Student: Here is the target, a DUF86 domain-containing protein from the Patescibacteria group: MLDKSLVEEKFKNIREYLTEIEEILKDDEKDIEKDFRSLRTLERNFQLIVDEIIDINMHLIRELELKTADDFQSTFRVLAESGILPYDFAEKIAPVVGLRNMLIHRYEKVEKRIFINHMREEYGDFTQYMKYVDEYLKTRQNS

The starting design is this 72-residue minibinder: NLEELEKKLEIAMNIEFYLYIAWYKALRIEAKLEKNSEDRKKIKRLAKILKIILDIWYKRAANLDAQIAAAQ

Here is the predicted structure of the unmutated complex.
């Protein structure tokens, strides 16, 4: 059974992580890089957001009995094929999974300014993701 | 030797990371451009080229990782 309250709880978590990211990103990337606390929070909140989104994708796929995804990145394509996300948006956001994995597993000395600037440009995608999913859930509620 | 393989792996992983970010940025630019515009077609082509190069470096890093595992 699709659990809309579970999805809404995960949205709340994502919004809280995004609020902290937005505060950090008010500073220049060189200042963020020098402040290890800010940098670690940015990286951790990014990871947590991606994990929440993957959980939502998997919940939707399971409870709506959608096509099984081959991996976490392909869950975005499955949602697009089902009309939950636009195709262009799903293609744009799906690589966030690979980026999350690179940050966690092997790239301890990754160029931090490149990641910080990427986040500055991309964090709005997470809000847009929630908007698409919320609009889909409202459509089902009204049907 | 193992130390040399680990150095090569670190270099390959850094190259892969930069390519991944570049490819990801190309996808973002494509999404902002008008459907069927010439600029969108150009950036889409660039994204495909970046993905090809990225896949080469991914395979190189995976091969180095396997060599390190075999040497241990």
């Amino acid at each position: 059974m699709l659990d809309k309250s579970l999805v809404e709880e995960k949205f709340k978590n994502i919004r809280e992580y995004l609020t902290e990211i937005e505060e950090i990103l008010k500073d220049d990337e060189k200042d963020i890089e020098k402040d290890f606390r800010s940098l670690r929070t940015l990286e951790r909140n990014f990871q947590l957001i991606v994990d929440e989104i993957i959980d939502i994708n998997m919940h939707l796929i399971r409870e709506l009995e959608l096509k099984t995804a081959d991996d976490f990145q392909s869950t975005f394509r499955v949602l697009a094929e089902s009309g939950i996300l636009p195709y262009d948006f799903a293609e744009k956001i799906a690589p966030v999974v690979g980026l999350r994995n690179m940050l966690i597993h092997r790239y301890e000395k990754v160029e931090k300014r490149i990641f910080i600037n990427h986040m500055r440009e991309e964090y709005g995608d997470f809000t847009q993701y929630m908007k698409y999913v919320d609009e889909y859930l409202k459509t089902r509620q009204n049907s | 030797n193992l130390e040399e393989l680990e150095k090569k792996l670190e270099i390959a992983m850094n190259i892969e990371f930069y390519l991944y970010i570049a490819w990801y940025k190309a996808l973002r630019i494509e999404a902002k451009l008008e459907k069927n515009s010439e600029d969108r077609k150009k950036i889409k082509r660039l994204a495909k080229i970046l993905k090809i190069i990225l896949d080469i470096w991914y395979k190189r890093a995976a091969n180095l990782d396997a060599q390190i595992a075999a040497a241990q």

How does it sit?

Tutor: Mainly through its first helix. Binder Phe17, Tyr20, Ile21 and Tyr24 cover a largely nonpolar target patch including Pro95, Leu99, Met102 and Ile114. Binder Lys25, Arg28 and Arg40 form salt bridges with target Glu121, Asp125 and Asp88. Every residue we mention above number 72 is the target's. All structures and outcomes here are computed, with no experimental confirmation.

Student: Is swapping phenylalanine 17 to aspartate predicted to improve on the start?

Tutor: No, it is a step backward. The ring lies against target Leu99, Tyr107 and Val110, while the mutant cannot be placed reliably. Burying a charge there is probably costly.

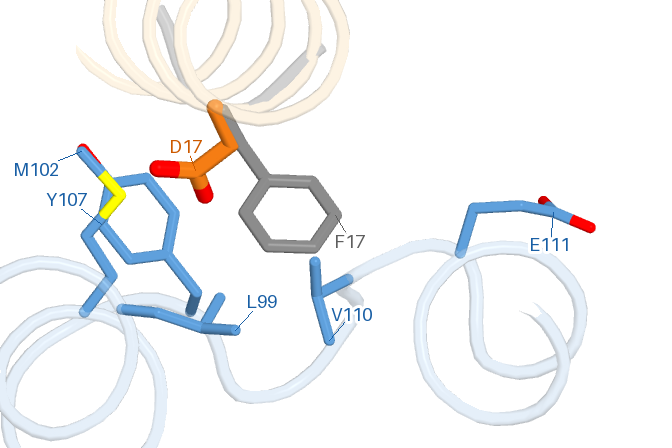
Phenylalanine 17 to aspartate, overlaid on the earlier pose near Leu99, Tyr107 and Val110, with the old side chain gray, the new orange and target residues blue. Only one of the repeated predictions is pictured each time, with dashes for its possible hydrogen bonds; the text counts only contacts that most of the models share.

Student: Is isoleucine 21 to leucine predicted to bind more strongly or weakly?

Tutor: Neither, it is about on par. Isoleucine touches target Leu99, Ile114 and His118. Leucine is similarly greasy, but its pose is uncertain, so we keep isoleucine.

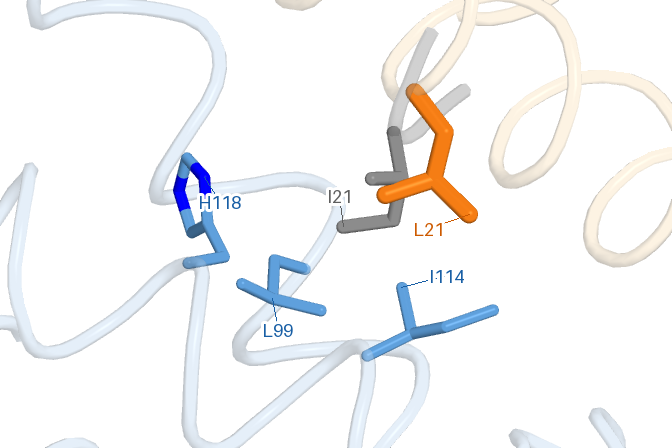
Isoleucine 21 to leucine, beside Leu99, Ile114 and His118.

Student: With glutamate 16 to aspartate, does the modelled hold change?

Tutor: Yes, it loosens. Glutamate rests on target Met102 and hydrogen-bonds to Tyr107. Aspartate may be too short for that, though the mutant has no trustworthy pose.

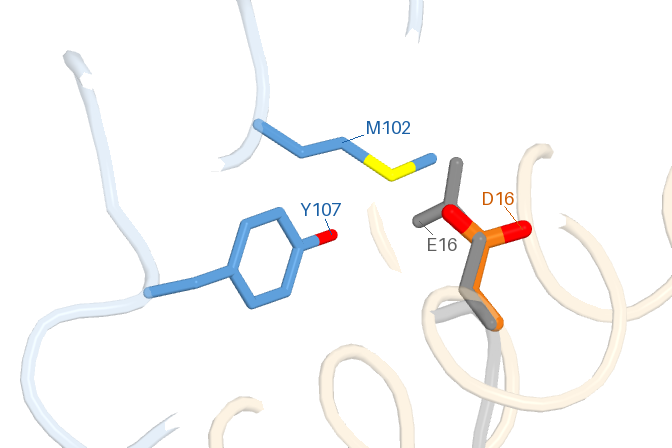
Glutamate 16 to aspartate, overlaid on the earlier pose near Met102 and Tyr107.

Student: How would you classify isoleucine 21 to tyrosine for predicted affinity?

Tutor: Neutral. The binder shifts, and the larger ring keeps only target Ile114. Binder Met13 gains contacts while Tyr20 trades some, perhaps evening things out. Isoleucine stays.

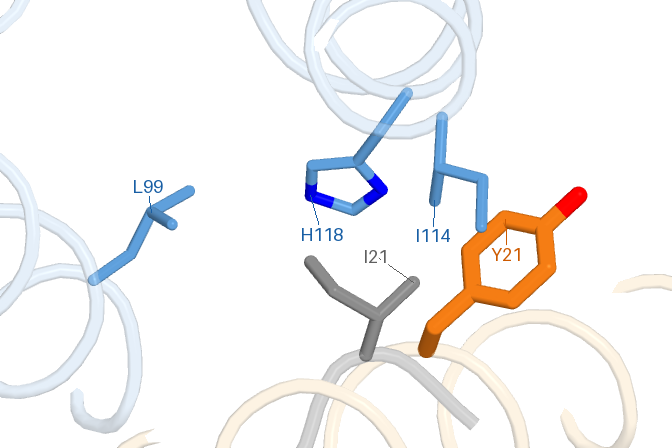
Isoleucine 21 to tyrosine, beside Leu99, Ile114 and His118.

Student: Would phenylalanine 17 to lysine, with tyrosine 24 to phenylalanine, make predicted binding better or worse?

Tutor: Worse, and the pose is unreliable. Tyr24 normally meets target Pro95, Val96 and His118. I suspect the charge at 17, as with aspartate, but the swaps aren't separated.

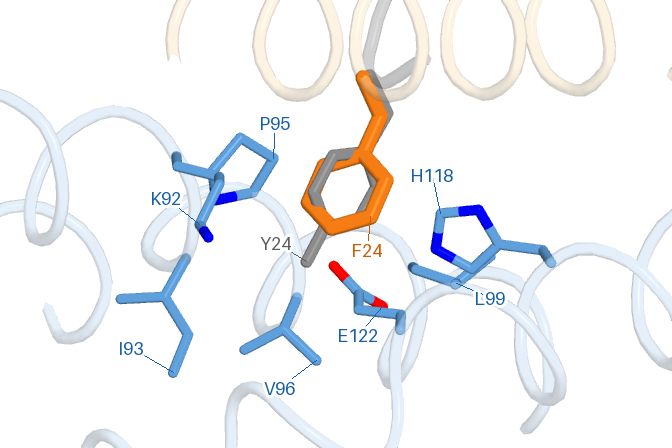
Tyrosine 24 to phenylalanine, overlaid on the earlier pose near Pro95, Val96 and His118.

Student: Is glutamate 10 to aspartate expected to enhance affinity, reduce it or do neither?

Tutor: Enhance it. Glutamate only grazes target Lys109, whereas aspartate forms salt bridges with both Arg106 and Lys109. The shorter acid seems to suit this basic pair, although the whole binder also shifts. This becomes the running best.

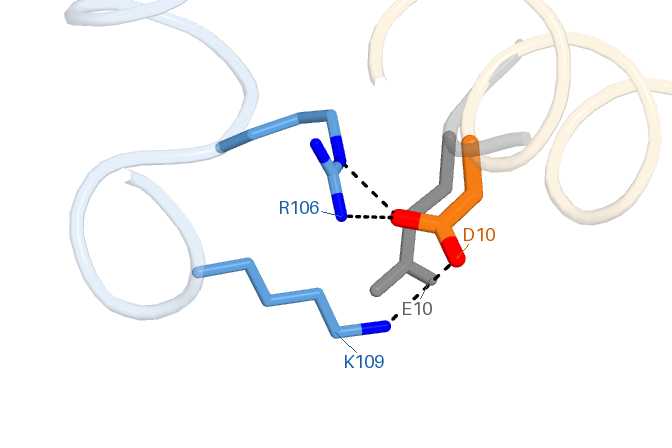
Glutamate 10 to aspartate near Arg106 and Lys109, with the old binder overlaid on the new pose.

Student: Is tyrosine 20 to leucine a predicted improvement on that?

Tutor: Yes, and we keep it. In the shifted pose, tyrosine touches target Pro95 and Leu99 and hydrogen-bonds to His118 and Glu122. Leucine retains only Pro95, while binder Tyr24 trades its hydrogen bond to Asp125 for Lys92's backbone. Less bulk may fit better, but the contacts don't establish why.

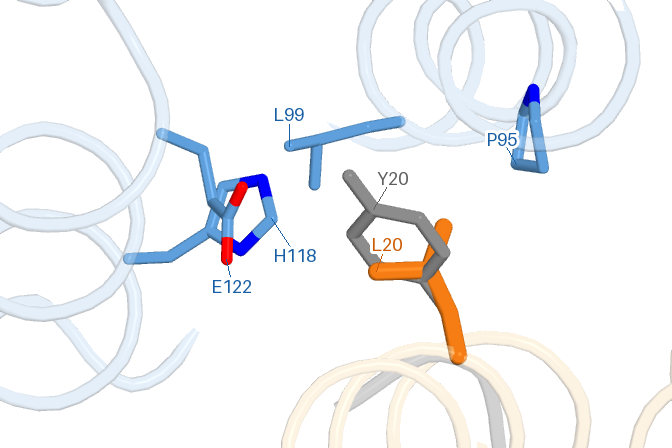
Tyrosine 20 to leucine, beside Pro95, Leu99, His118 and Glu122.

Student: Does glutamate 30 to lysine give stronger or weaker predicted binding?

Tutor: Weaker. Neither side chain consistently touches the target, and binder Leu20 even gains Leu99, so the contacts leave this unexplained.

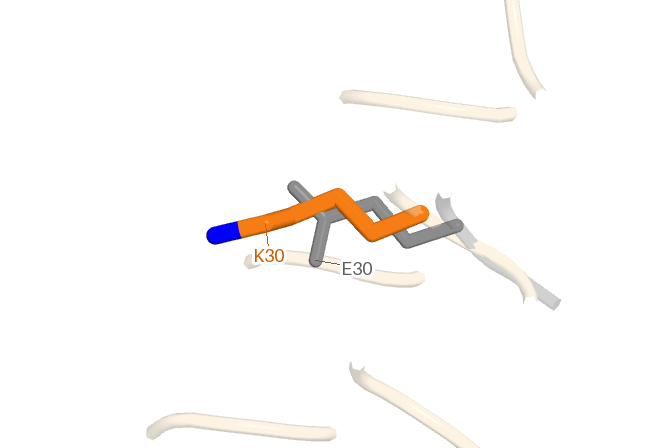
Glutamate 30 to lysine, with no target residue close enough to draw.

Student: Does tyrosine 18 to glutamate alter the modelled hold?

Tutor: Yes, it weakens greatly. Tyrosine hydrogen-bonds to target Glu111, while glutamate finds no lasting partner. Replacing a donor with an acid near another acid probably adds repulsion to the lost bond.

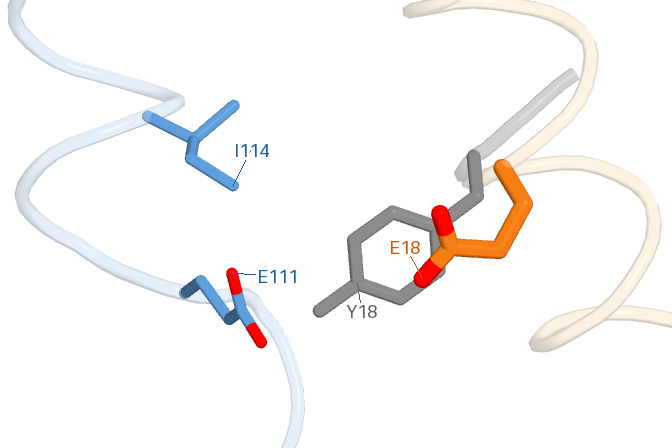
Tyrosine 18 to glutamate, near Glu111 and Ile114.

Student: What is the predicted effect of phenylalanine 17 to tyrosine with tyrosine 18 to asparagine?

Tutor: Detrimental. Tyr17 gains a hydrogen bond to target Glu111's backbone but gives up Leu99 and Ile114, and Asn18 loses its link to Glu111. Either swap could be responsible.

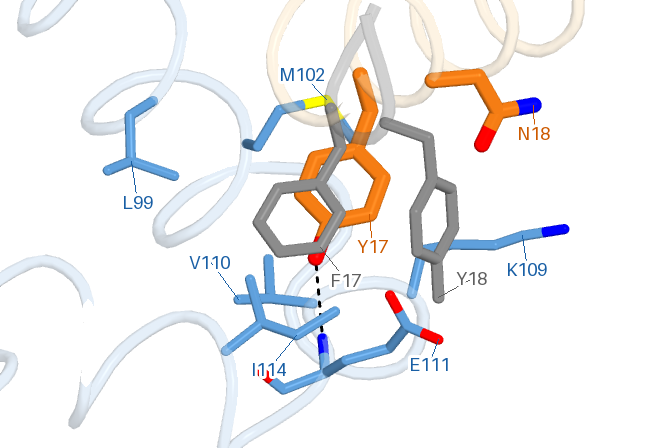
Phenylalanine 17 to tyrosine and tyrosine 18 to asparagine, near Leu99, Glu111 and Ile114.

Student: Would tyrosine 18 to serine alone be better or worse in the predictions?

Tutor: Worse. Serine has a hydroxyl too, but apparently lacks the reach to meet target Glu111. The drop is milder than with glutamate, consistent with an extra penalty for negative charge.

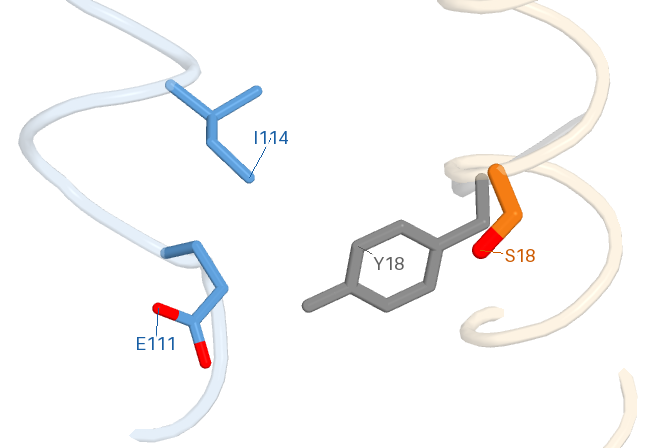
Tyrosine 18 to serine, near Glu111 and Ile114.

Student: How does arginine 28 to lysine affect predicted affinity?

Tutor: It reduces it. Both touch target Glu121 and pair with Glu122, and lysine adds a salt bridge to Glu121. The contacts don't account for the loss.

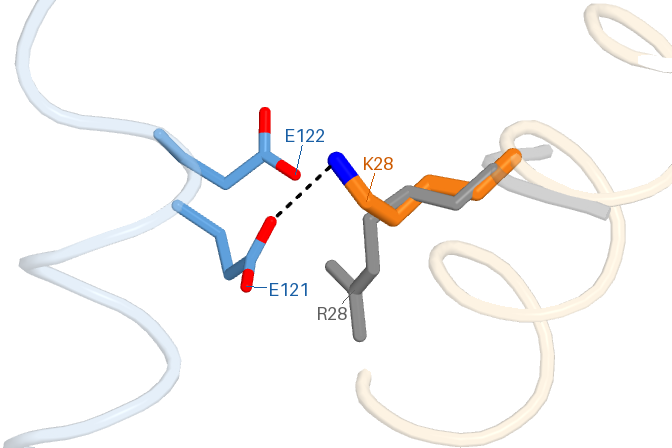
Arginine 28 to lysine, beside Glu121 and Glu122.

Student: Is leucine 9 to tyrosine predicted to beat the running best?

Tutor: No, it falls behind. Both lean on target His105, so the ring finds no new partner, though why it does worse is unclear.

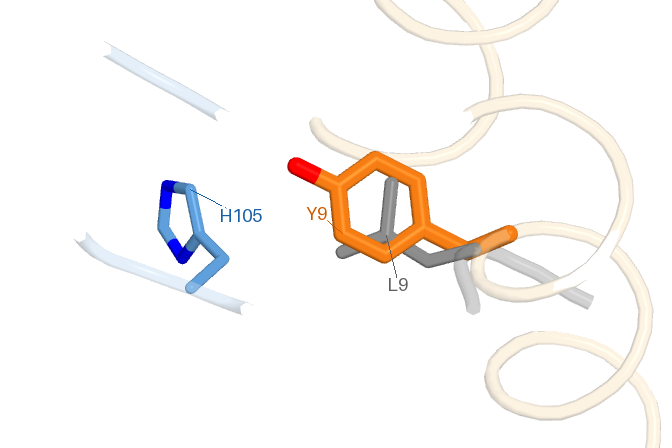
Leucine 9 to tyrosine, beside His105.

Student: Is methionine 13 to glutamate, with tyrosine 24 to methionine, a stronger or weaker predicted binder?

Tutor: Stronger, and both swaps carry forward. Position 13 gives up target Asn101, Met102 and His105 for a salt bridge with Arg106, which binder Asp10 releases. Position 24 leaves Lys92 and Glu122 to settle against Pro95, Val96 and Leu99. Both changes look chemically apt, but the pose moves too, so neither earns sole credit.

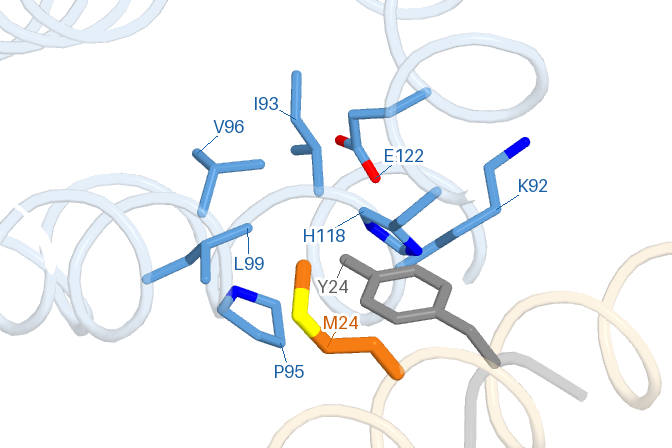
Tyrosine 24 to methionine, near Lys92, Pro95, Val96 and Leu99.

Student: On this design, does glutamate 30 to lysine change the modelled hold?

Tutor: Yes, it holds better, giving a new running best. Glu30 now sits near target Glu91, a like charge, and lysine instead bridges to both Glu91 and Asp88. The same swap hurt earlier; the intervening shift seems to have brought these acids within reach.

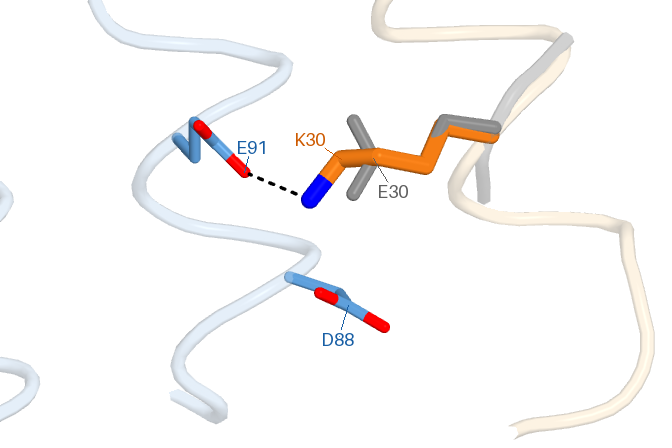
Glutamate 30 to lysine, beside Asp88 and Glu91.

Student: How would you classify glutamate 13 to aspartate with asparagine 14 to aspartate?

Tutor: Neutral for predicted affinity, so neither is kept. Asp13 preserves the bridge to target Arg106, and Asp14 turns a glancing contact with Lys109 into another. However, binder Glu16 loses its bridge to Arg106, perhaps cancelling the gain.

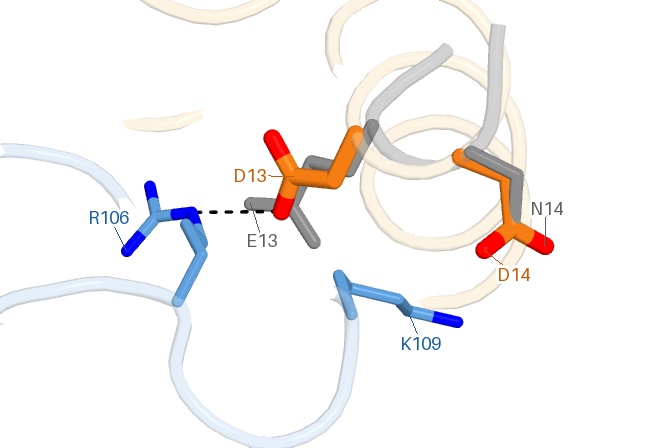
Glutamate 13 to aspartate and asparagine 14 to aspartate, near Arg106 and Lys109.

Student: Would leucine 19 to threonine, with methionine 24 to alanine, be better or worse for predicted binding?

Tutor: Better, and both stay. Position 19 has no regular target contact either way. Alanine keeps only Pro95 of methionine's partners, while binder Leu20 gains Gly98, Trp23 gains Gln73 and Arg28 loses its bridge to Glu122. A smaller side chain may let the helix settle closer, but neither swap is isolated.

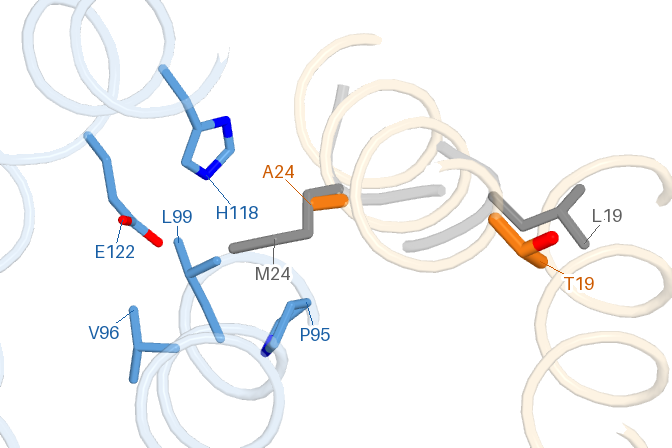
Methionine 24 to alanine and leucine 19 to threonine, with Pro95, Val96, Leu99, His118 and Glu122.

Student: Which design is best overall?

Tutor: That last mutant, predicted to be far better than the start, with a confidently modelled interface. It carries Asp10, Glu13, Thr19, Leu20, Ala24 and Lys30: NLEELEKKLDIAENIEFYTLIAWAKALRIKAKLEKNSEDRKKIKRLAKILKIILDIWYKRAANLDAQIAAAQ

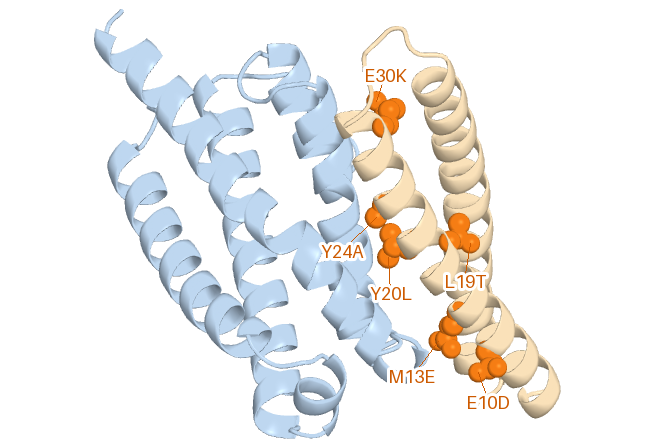
The final complex, with the target pale blue, the binder pale orange and side chains that differ from the start as orange spheres.

Student: So what does this target want from a binder?

Tutor: The predictions favor a helix with a nonpolar middle and charged ends. In the middle, binder Phe17, Tyr18, Leu20 and Ile21 together cover target Leu99, Met102, Val110 and Ile114, while Trp23, a small residue at 24 and Leu27 meet Pro95. Position 21 tolerates leucine or tyrosine without gain.

At one end, they favor acids: Asp10, Glu13 and Glu16, facing target Arg106 and Lys109. At the other, they favor bases: Lys25 and Arg28 toward target Glu121 and Asp125, and Lys30 toward Asp88 and Glu91, provided the pose brings it close.

They disfavor charge at 17, an acid or short polar residue at 18, aspartate at 16, lysine at 28 and tyrosine at 9. Extra bulk or another salt bridge does not guarantee a better prediction.